User: The target is a cupin type-2 domain-containing protein from the Terrabacteria group.

Target sequence: MTSKTTPKAQMFSMKLPVLTQGRSDQVLAHTNMLQVRGKVYAQGGENTLHSHLRQDHGFFVIGGQATFHDEKDNVNVVGAFEGIVLPAGSYYWFQSTGNENLVMLRFSGKFDGDGEKTGDDRVDLDGNSFPGDHADNKPVSPVVVQGRFFGE

Starting minibinder: MTEKEKLASVLDGLGVTHFVALNFEGDLNASILVDEDTTIVVTNGEIFVFNVADDSEELVAEYDPDSLSLAEDTRIIAEELKEIIEEIREESR

Folding the sequences together gives this model.
């Protein structure tokens, strides 16, 4: 029989929109220490160079191809069933470089035990606040293919 | 119809992409994609709204799944989600 003091499992699944343009990002599961997102990237969905000072980010590619760039213009091409981990404080941006939507899971882990909330977590190379909705980071609105999904 | 199926049916009627599950403890959890930036997550008696563009989160409702039946949980969750989704849609136009 279950104990109500025992933390409970969270099941999740993926049902993400097929896109012709932009990006889609959905929180699939969330705890105080871990978040899982499903991400889809199409034409114009790429972000720009940034760092997360208090989170590790891991990506696992389900379909398509991602090219990850660092602050020194090094690249890592990540295809289906491959992954990459961006430790807190590293700088990166990525783009879909395949012929199809890039579909990924993103895992993020919070840095310290209390998850200090003060100060900017997402920063640019100069250390300035660089949130995901900054004009330089979200160049194109998503265009959804109605009724088509990855997963189901 | 199971409570999972009832909640999924409500969300289908609201026209949102979603996933609904029961864990092995019998508690509901869900993830709902409302629009390009907004996800709702239901877990452990809490309902969160996330804006994924700026990585913000807000706890918008709570219920006590240990004190309530699963049918009561389902009804509360469905009522809260209808209101939350309506508010998000009104603000987004």
């Amino acid at each position: 029989m279950t104990s109500k003091t025992t933390p409970k499992a969270q099941m999740f699944s993926m049902k993400l929109p097929v896109l012709t343009q932009g990006r889609s990002d959905q929180v699939l599961a969330h705890t105080n220490m871990l978040q899982v997102r499903g991400k889809v990237y199409a034409q114009g969905g790429e972000n720009t160079l940034h760092s997360h000072l208090r989170q590790d980010h891991g990506f696992f590619v389900i379909g398509g191809q991602a090219t990850f760039h660092d602050e020194k213009d090094n690249v890592n091409v990540v295809g289906a069933f491959e992954g990459i981990v961006l430790p807190a404080g590293s700088y990166y941006w990525f783009q879909s470089t395949g012929n199809e939507n890039l579909v990924m899971l993103r895992f993020s882990g919070k840095f310290d035990g209390d998850g200090e909330k003060t100060g900017d977590d997402r920063v640019d190379l100069d250390g300035n606040s660089f949130p995901g909705d900054h004009a330089d980071n979200k160049p194109v609105s998503p265009v959804v293919v109605q009724g088509r999904f990855f997963g189901e | 119809m199971t409570e999972k199926e009832k909640l999924a049916s409500v969300l289908d009627g609201l026209g949102v992409t979603h996933f609904v599950a029961l864990n092995f403890e019998g508690d509901l959890n869900a993830s709902i994609l409302v629009d390009e930036d907004t996800t709702i997550v239901v877990t452990n008696g809490e309902i969160f709204v996330f804006n994924v563009a700026d990585d913000s989160e807000e706890l918008v409702a709570e219920y006590d799944p240990d004190s309530l039946s699963l049918a009561e949980d389902t009804r509360i969750i469905a009522e809260e989600l209808k209101e939350i989704i309506e508010e998000i849609r009104e603000e987004s136009r």

Reply: All structures and effects on binding here are computed, not measured.

User: What does S31Y+L33F do? Binder S31 hydrogen-bonds to target Q26 and the V27 backbone and touches L28, while binder L33 meets target P17 and Q26.

Reply: Predicted affinity is far lower, and no reliable bound structure emerges. Two aromatic rings may overcrowd this strand, though either could be responsible.

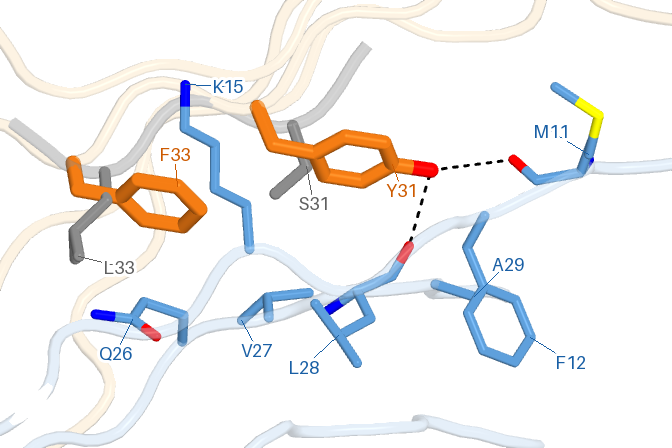
S31Y+L33F near target Q26, V27 and L28, with old side chains gray, new ones orange and target residues blue. These views use one predicted model apiece and draw its polar contacts as dashes; a bond that most other predictions lack is treated as absent in the text.

User: And A21V+S31W+T39V? Binder A21 touches target M11, while binder S31 and T39 both hydrogen-bond to the target's V27 backbone.

Reply: The calculation strongly disfavors it and leaves the pose uncertain. Position 31 again gains bulk and 39 loses its hydroxyl, but their effects cannot be separated.

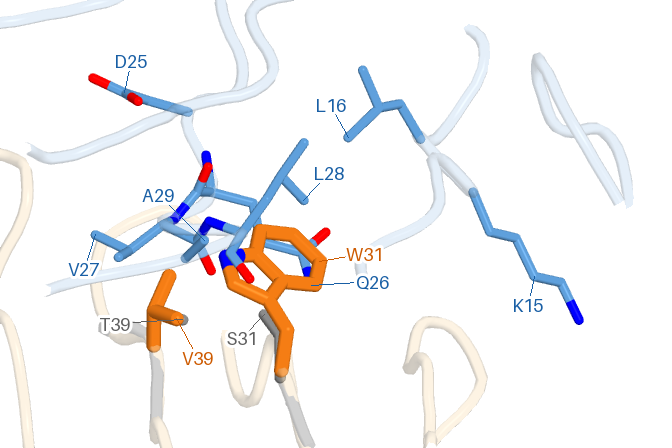
S31W+T39V overlaid on the earlier pose, near target Q26, V27 and L28.

User: What about T17V, where the threonine lies against target K15 and F149?

Reply: Predicted affinity hardly moves. Valine keeps only the F149 contact, suggesting the hydroxyl is dispensable. The starting design remains the running best.

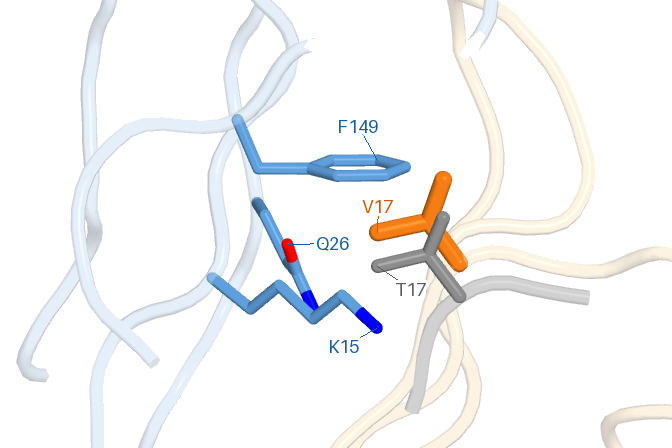
T17V beside target K15 and F149.

User: In E25N+I32V, binder E25 rests against target K8 and binder I32 grazes target Q26. What happens?

Reply: The modelled interaction is about the same, so neither is kept. Both new residues only brush the target, and these positions probably contribute little.

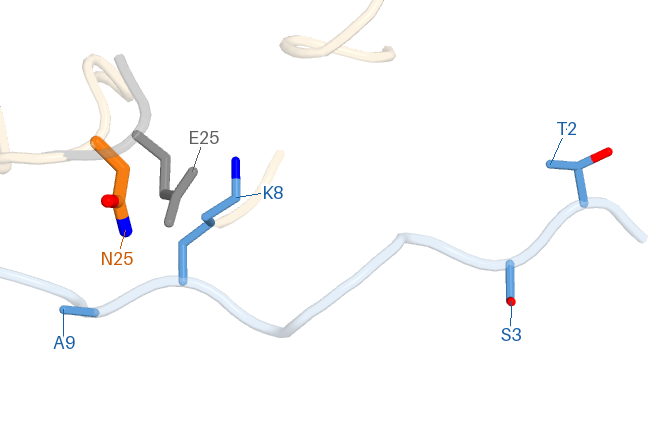
E25N near target K8 and A9.

User: Does F48Y matter? The phenylalanine just skims target H30.

Reply: The calculation is indifferent, and the running best stands. Tyrosine finds no lasting partner, as might be expected at the interface's edge.

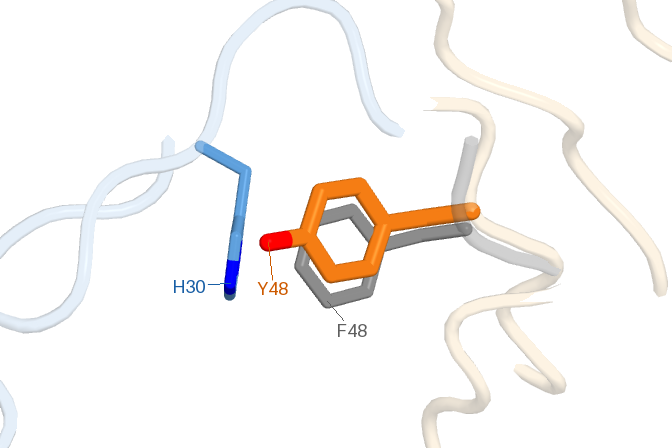
F48Y near target H30.

User: How does T39S fare? The threonine touches target V27 and hydrogen-bonds to its backbone.

Reply: It is predicted to improve binding and becomes the running best. Serine keeps that bond and now touches target Q26, although binder S31 loses its hydrogen bonds. Dropping a methyl group may ease a tight fit.

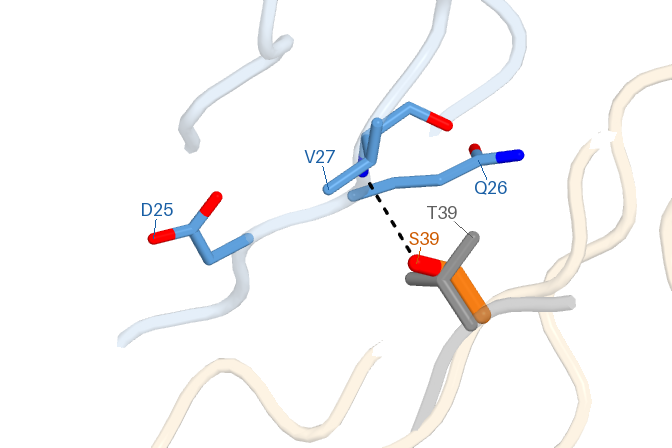
T39S beside target D25, Q26 and V27.

User: What of F19L+D27Q+L33S? Binder F19 covers target M11, F12 and S13, binder D27 forms a salt bridge with target K8, and binder L33 meets target Q26.

Reply: The result is a large predicted loss, with no dependable pose. Shrinking two hydrophobic side chains while removing a charge may cost too much at once.

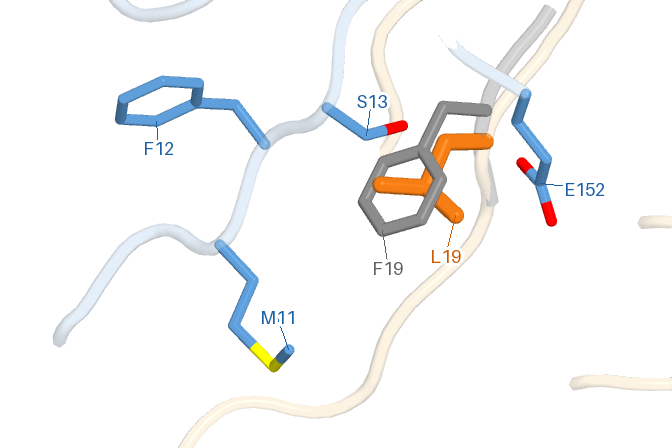
F19L near target M11, F12 and S13.

User: Neither residue replaced in E62P+D73N has steady contact with the target. What follows?

Reply: Predicted affinity is higher, making this the running best. The new residues also stay clear of the target, so the contacts don't explain the gain. Proline might stiffen its loop, but neither substitution is tested alone.

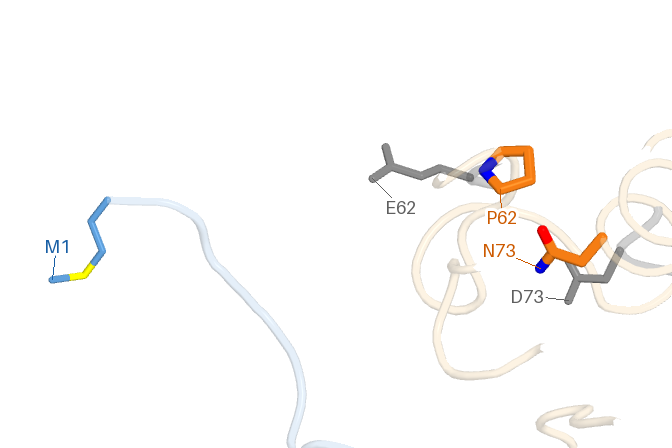
E62P+D73N, with target M1 drawn.

User: What about L33T alone, replacing the leucine against target P17 and Q26?

Reply: The modelled interaction gets weaker. Threonine hydrogen-bonds to Q26 but no longer reaches P17, suggesting that nonpolar reach is worth more here than a polar bond.

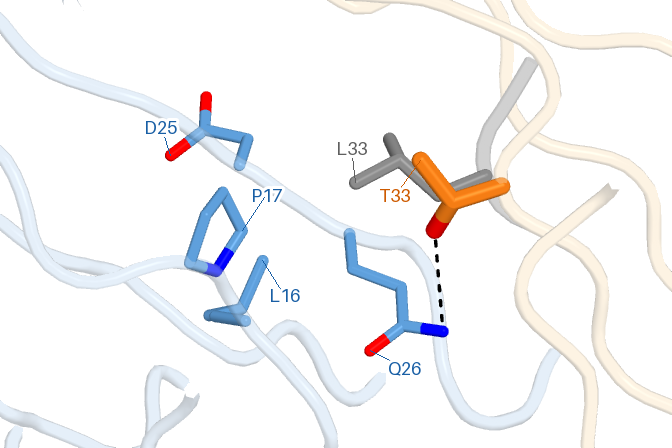
L33T near target P17 and Q26.

User: And D27Q+S39I+V52R? Binder D27 touches target K8, binder S39 bonds to the target's V27 backbone, and binder V52 contacts target D25 and R37.

Reply: This variant is heavily disfavored by the calculation, and its placement is unreliable. Isoleucine cannot make serine's hydrogen bond, and arginine could repel target R37, but the cause is unresolved.

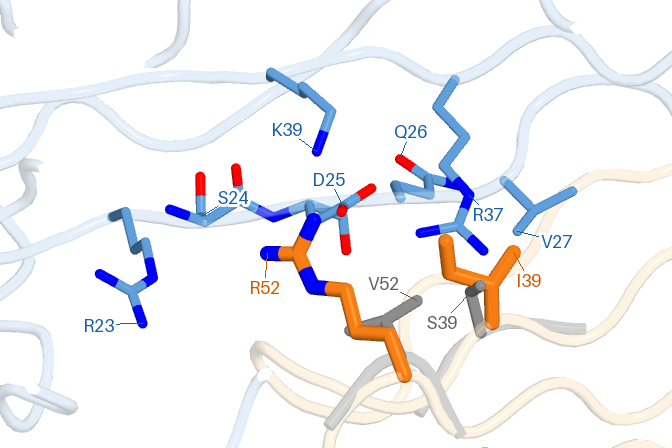
V52R+S39I overlaid on the earlier pose, near target D25, V27 and R37.

User: What does F50Y do? The phenylalanine sits against target V27 and H30.

Reply: It is predicted to impair binding sharply. Tyrosine keeps V27 and hydrogen-bonds to target R37, but leaves H30. Binder V52 loses R37, and binder A53 loses its backbone bond to target G132. The added hydroxyl seems to disturb the neighboring loop's fit.

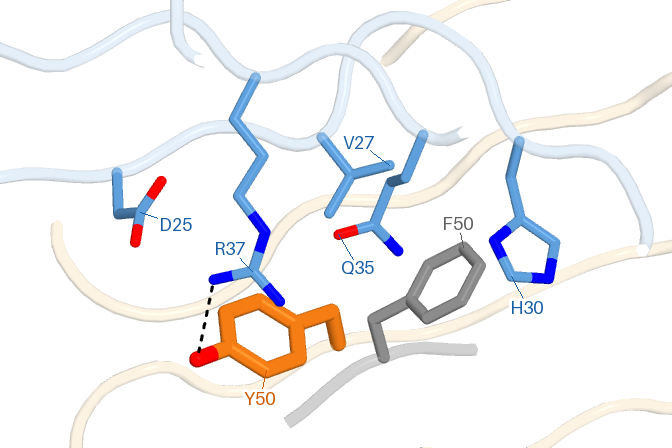
F50Y among target V27, H30 and R37.

User: How about T17S+V52A? Binder T17 touches target K15 and F149, and binder V52 touches target D25 and R37.

Reply: Predicted affinity is lower. Serine bonds to the K15 backbone but gives up F149, while alanine retains only D25. Trimming either side chain may sacrifice useful packing.

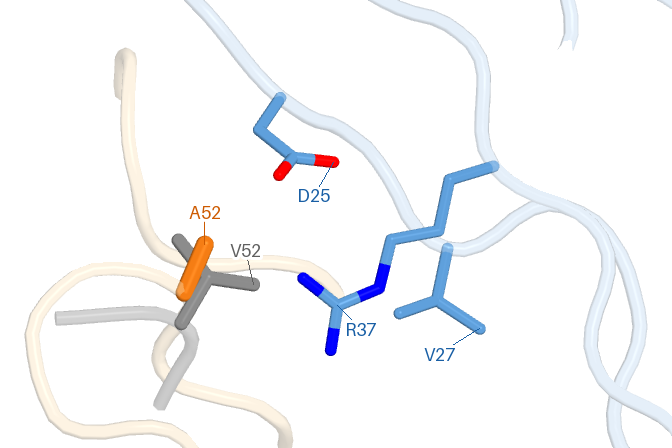
V52A near target D25 and R37.

User: And E57N, where the glutamate only brushes target H30?

Reply: There is no appreciable predicted change, and it is not kept. Asparagine makes no steady target contact, so this charge appears unimportant.

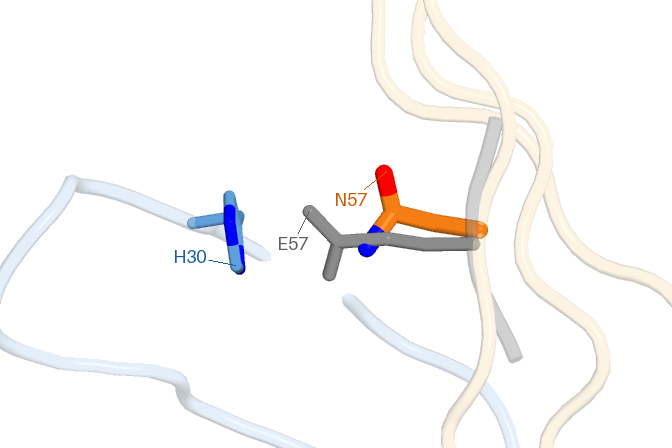
E57N near target H30.

User: What happens with N29L+V41T? Binder N29 hydrogen-bonds to the target's M11 backbone, and binder V41 contacts target V27.

Reply: The calculation disfavors the pair. Leucine touches M11 without the bond, while threonine keeps V27 and bonds to target H30. Binder S31 regains its hydrogen bonds too. Losing the M11 bond, or placing a hydroxyl beside nonpolar V27, may outweigh these additions.

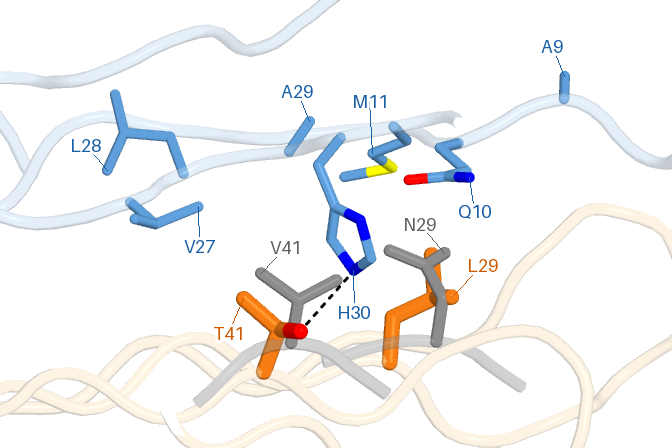
N29L+V41T near target M11, V27 and H30.

User: What about F19M+E36D+F50R? Binder F19 spans target M11 through S13, binder E36 touches target P142, and binder F50 meets target V27 and H30.

Reply: The modelled interaction gets much weaker, with no trustworthy pose. Two aromatic rings disappear and a positive charge arrives near target R37. Position 50's sensitivity to tyrosine makes F50R a suspect, though not a proven one.

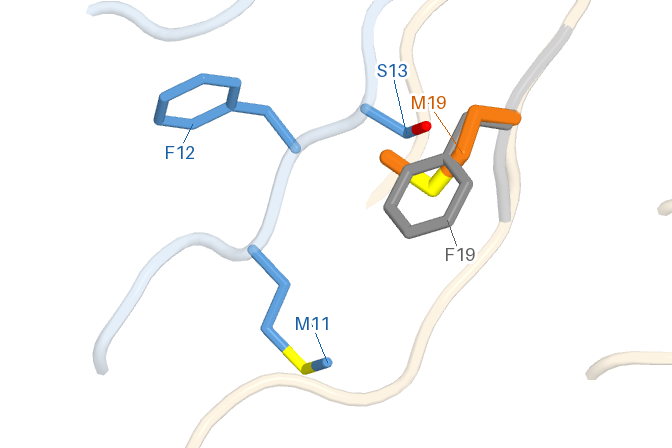
F19M overlaid on the earlier pose, near target M11, F12 and S13.

User: And L33M+E36M+T43A? Binder L33 contacts target P17 and Q26, binder E36 touches target P142, and binder T43 hydrogen-bonds to target Q10.

Reply: This is a predicted gain, and all three carry forward. Binder M33 adds target L16 to leucine's contacts, and binder M36 reaches target S24 and V144 as well as P142. Alanine still touches Q10 without the bond, while binder N44 bonds to the target's K8 backbone. Flexible methionines plausibly fill nonpolar surface better, but no substitution can take sole credit.

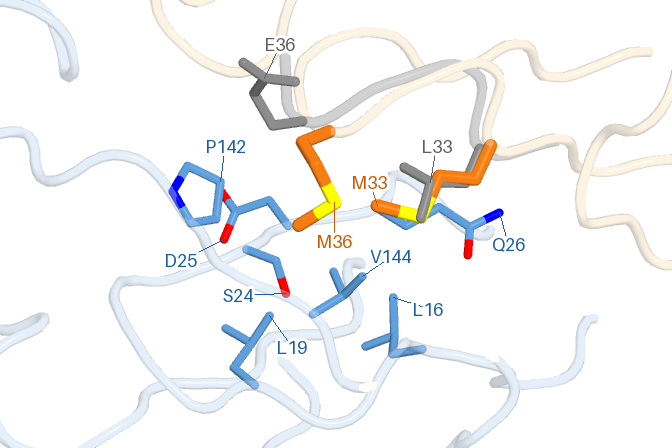
L33M+E36M near target L16, S24, Q26, P142 and V144.

User: Which design comes out best overall?

Reply: That last variant, which carries L33M+E36M+T39S+T43A+E62P+D73N. Its predicted affinity is far higher than the starting design's, and its interface is modelled with confidence.

Final sequence: MTEKEKLASVLDGLGVTHFVALNFEGDLNASIMVDMDTSIVVANGEIFVFNVADDSEELVAPYDPDSLSLAENTRIIAEELKEIIEEIREESR

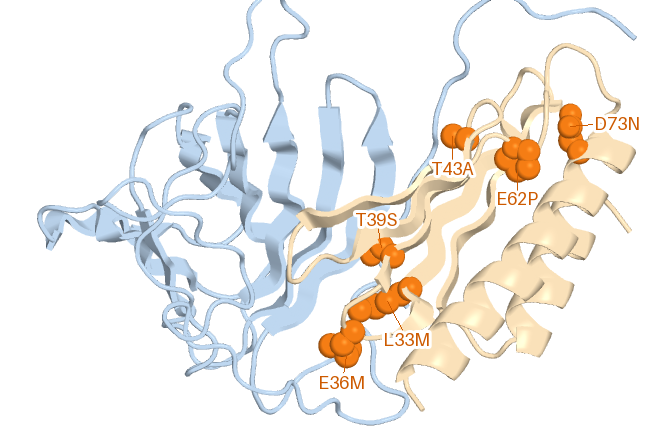
The whole final complex, with the target pale blue, the binder pale orange and side chains that differ from the start as orange spheres.

User: So what does this target want from a binder?

Reply: The predictions favor nonpolar coverage supported by hydrogen bonds to the target's backbone. Around target V27, they favor a small hydroxyl-bearing serine at binder 39 and phenylalanine at 50, each supported by a single substitution. Valines at binder 41 and 52 and serine at 31 complete that patch, though the evidence for them comes from combined changes.

Long, flexible hydrophobic side chains appear to suit binder 33, facing target L16 and P17, and binder 36, facing target P142 and V144. Along target K8 to S13, the best design keeps binder F19 for packing, N23, N29 and N44 for backbone bonds, and acidic E25 and D66 for salt bridges to K8. Binder D55 likewise pairs with target R37.

The calculation disfavors tyrosine at binder 50 and threonine at 33, even though each adds a hydrogen bond. More tentatively, it argues against aromatics at 31, branched hydrophobic residues at 39, arginine near target R37, and replacing binder F19 or D27.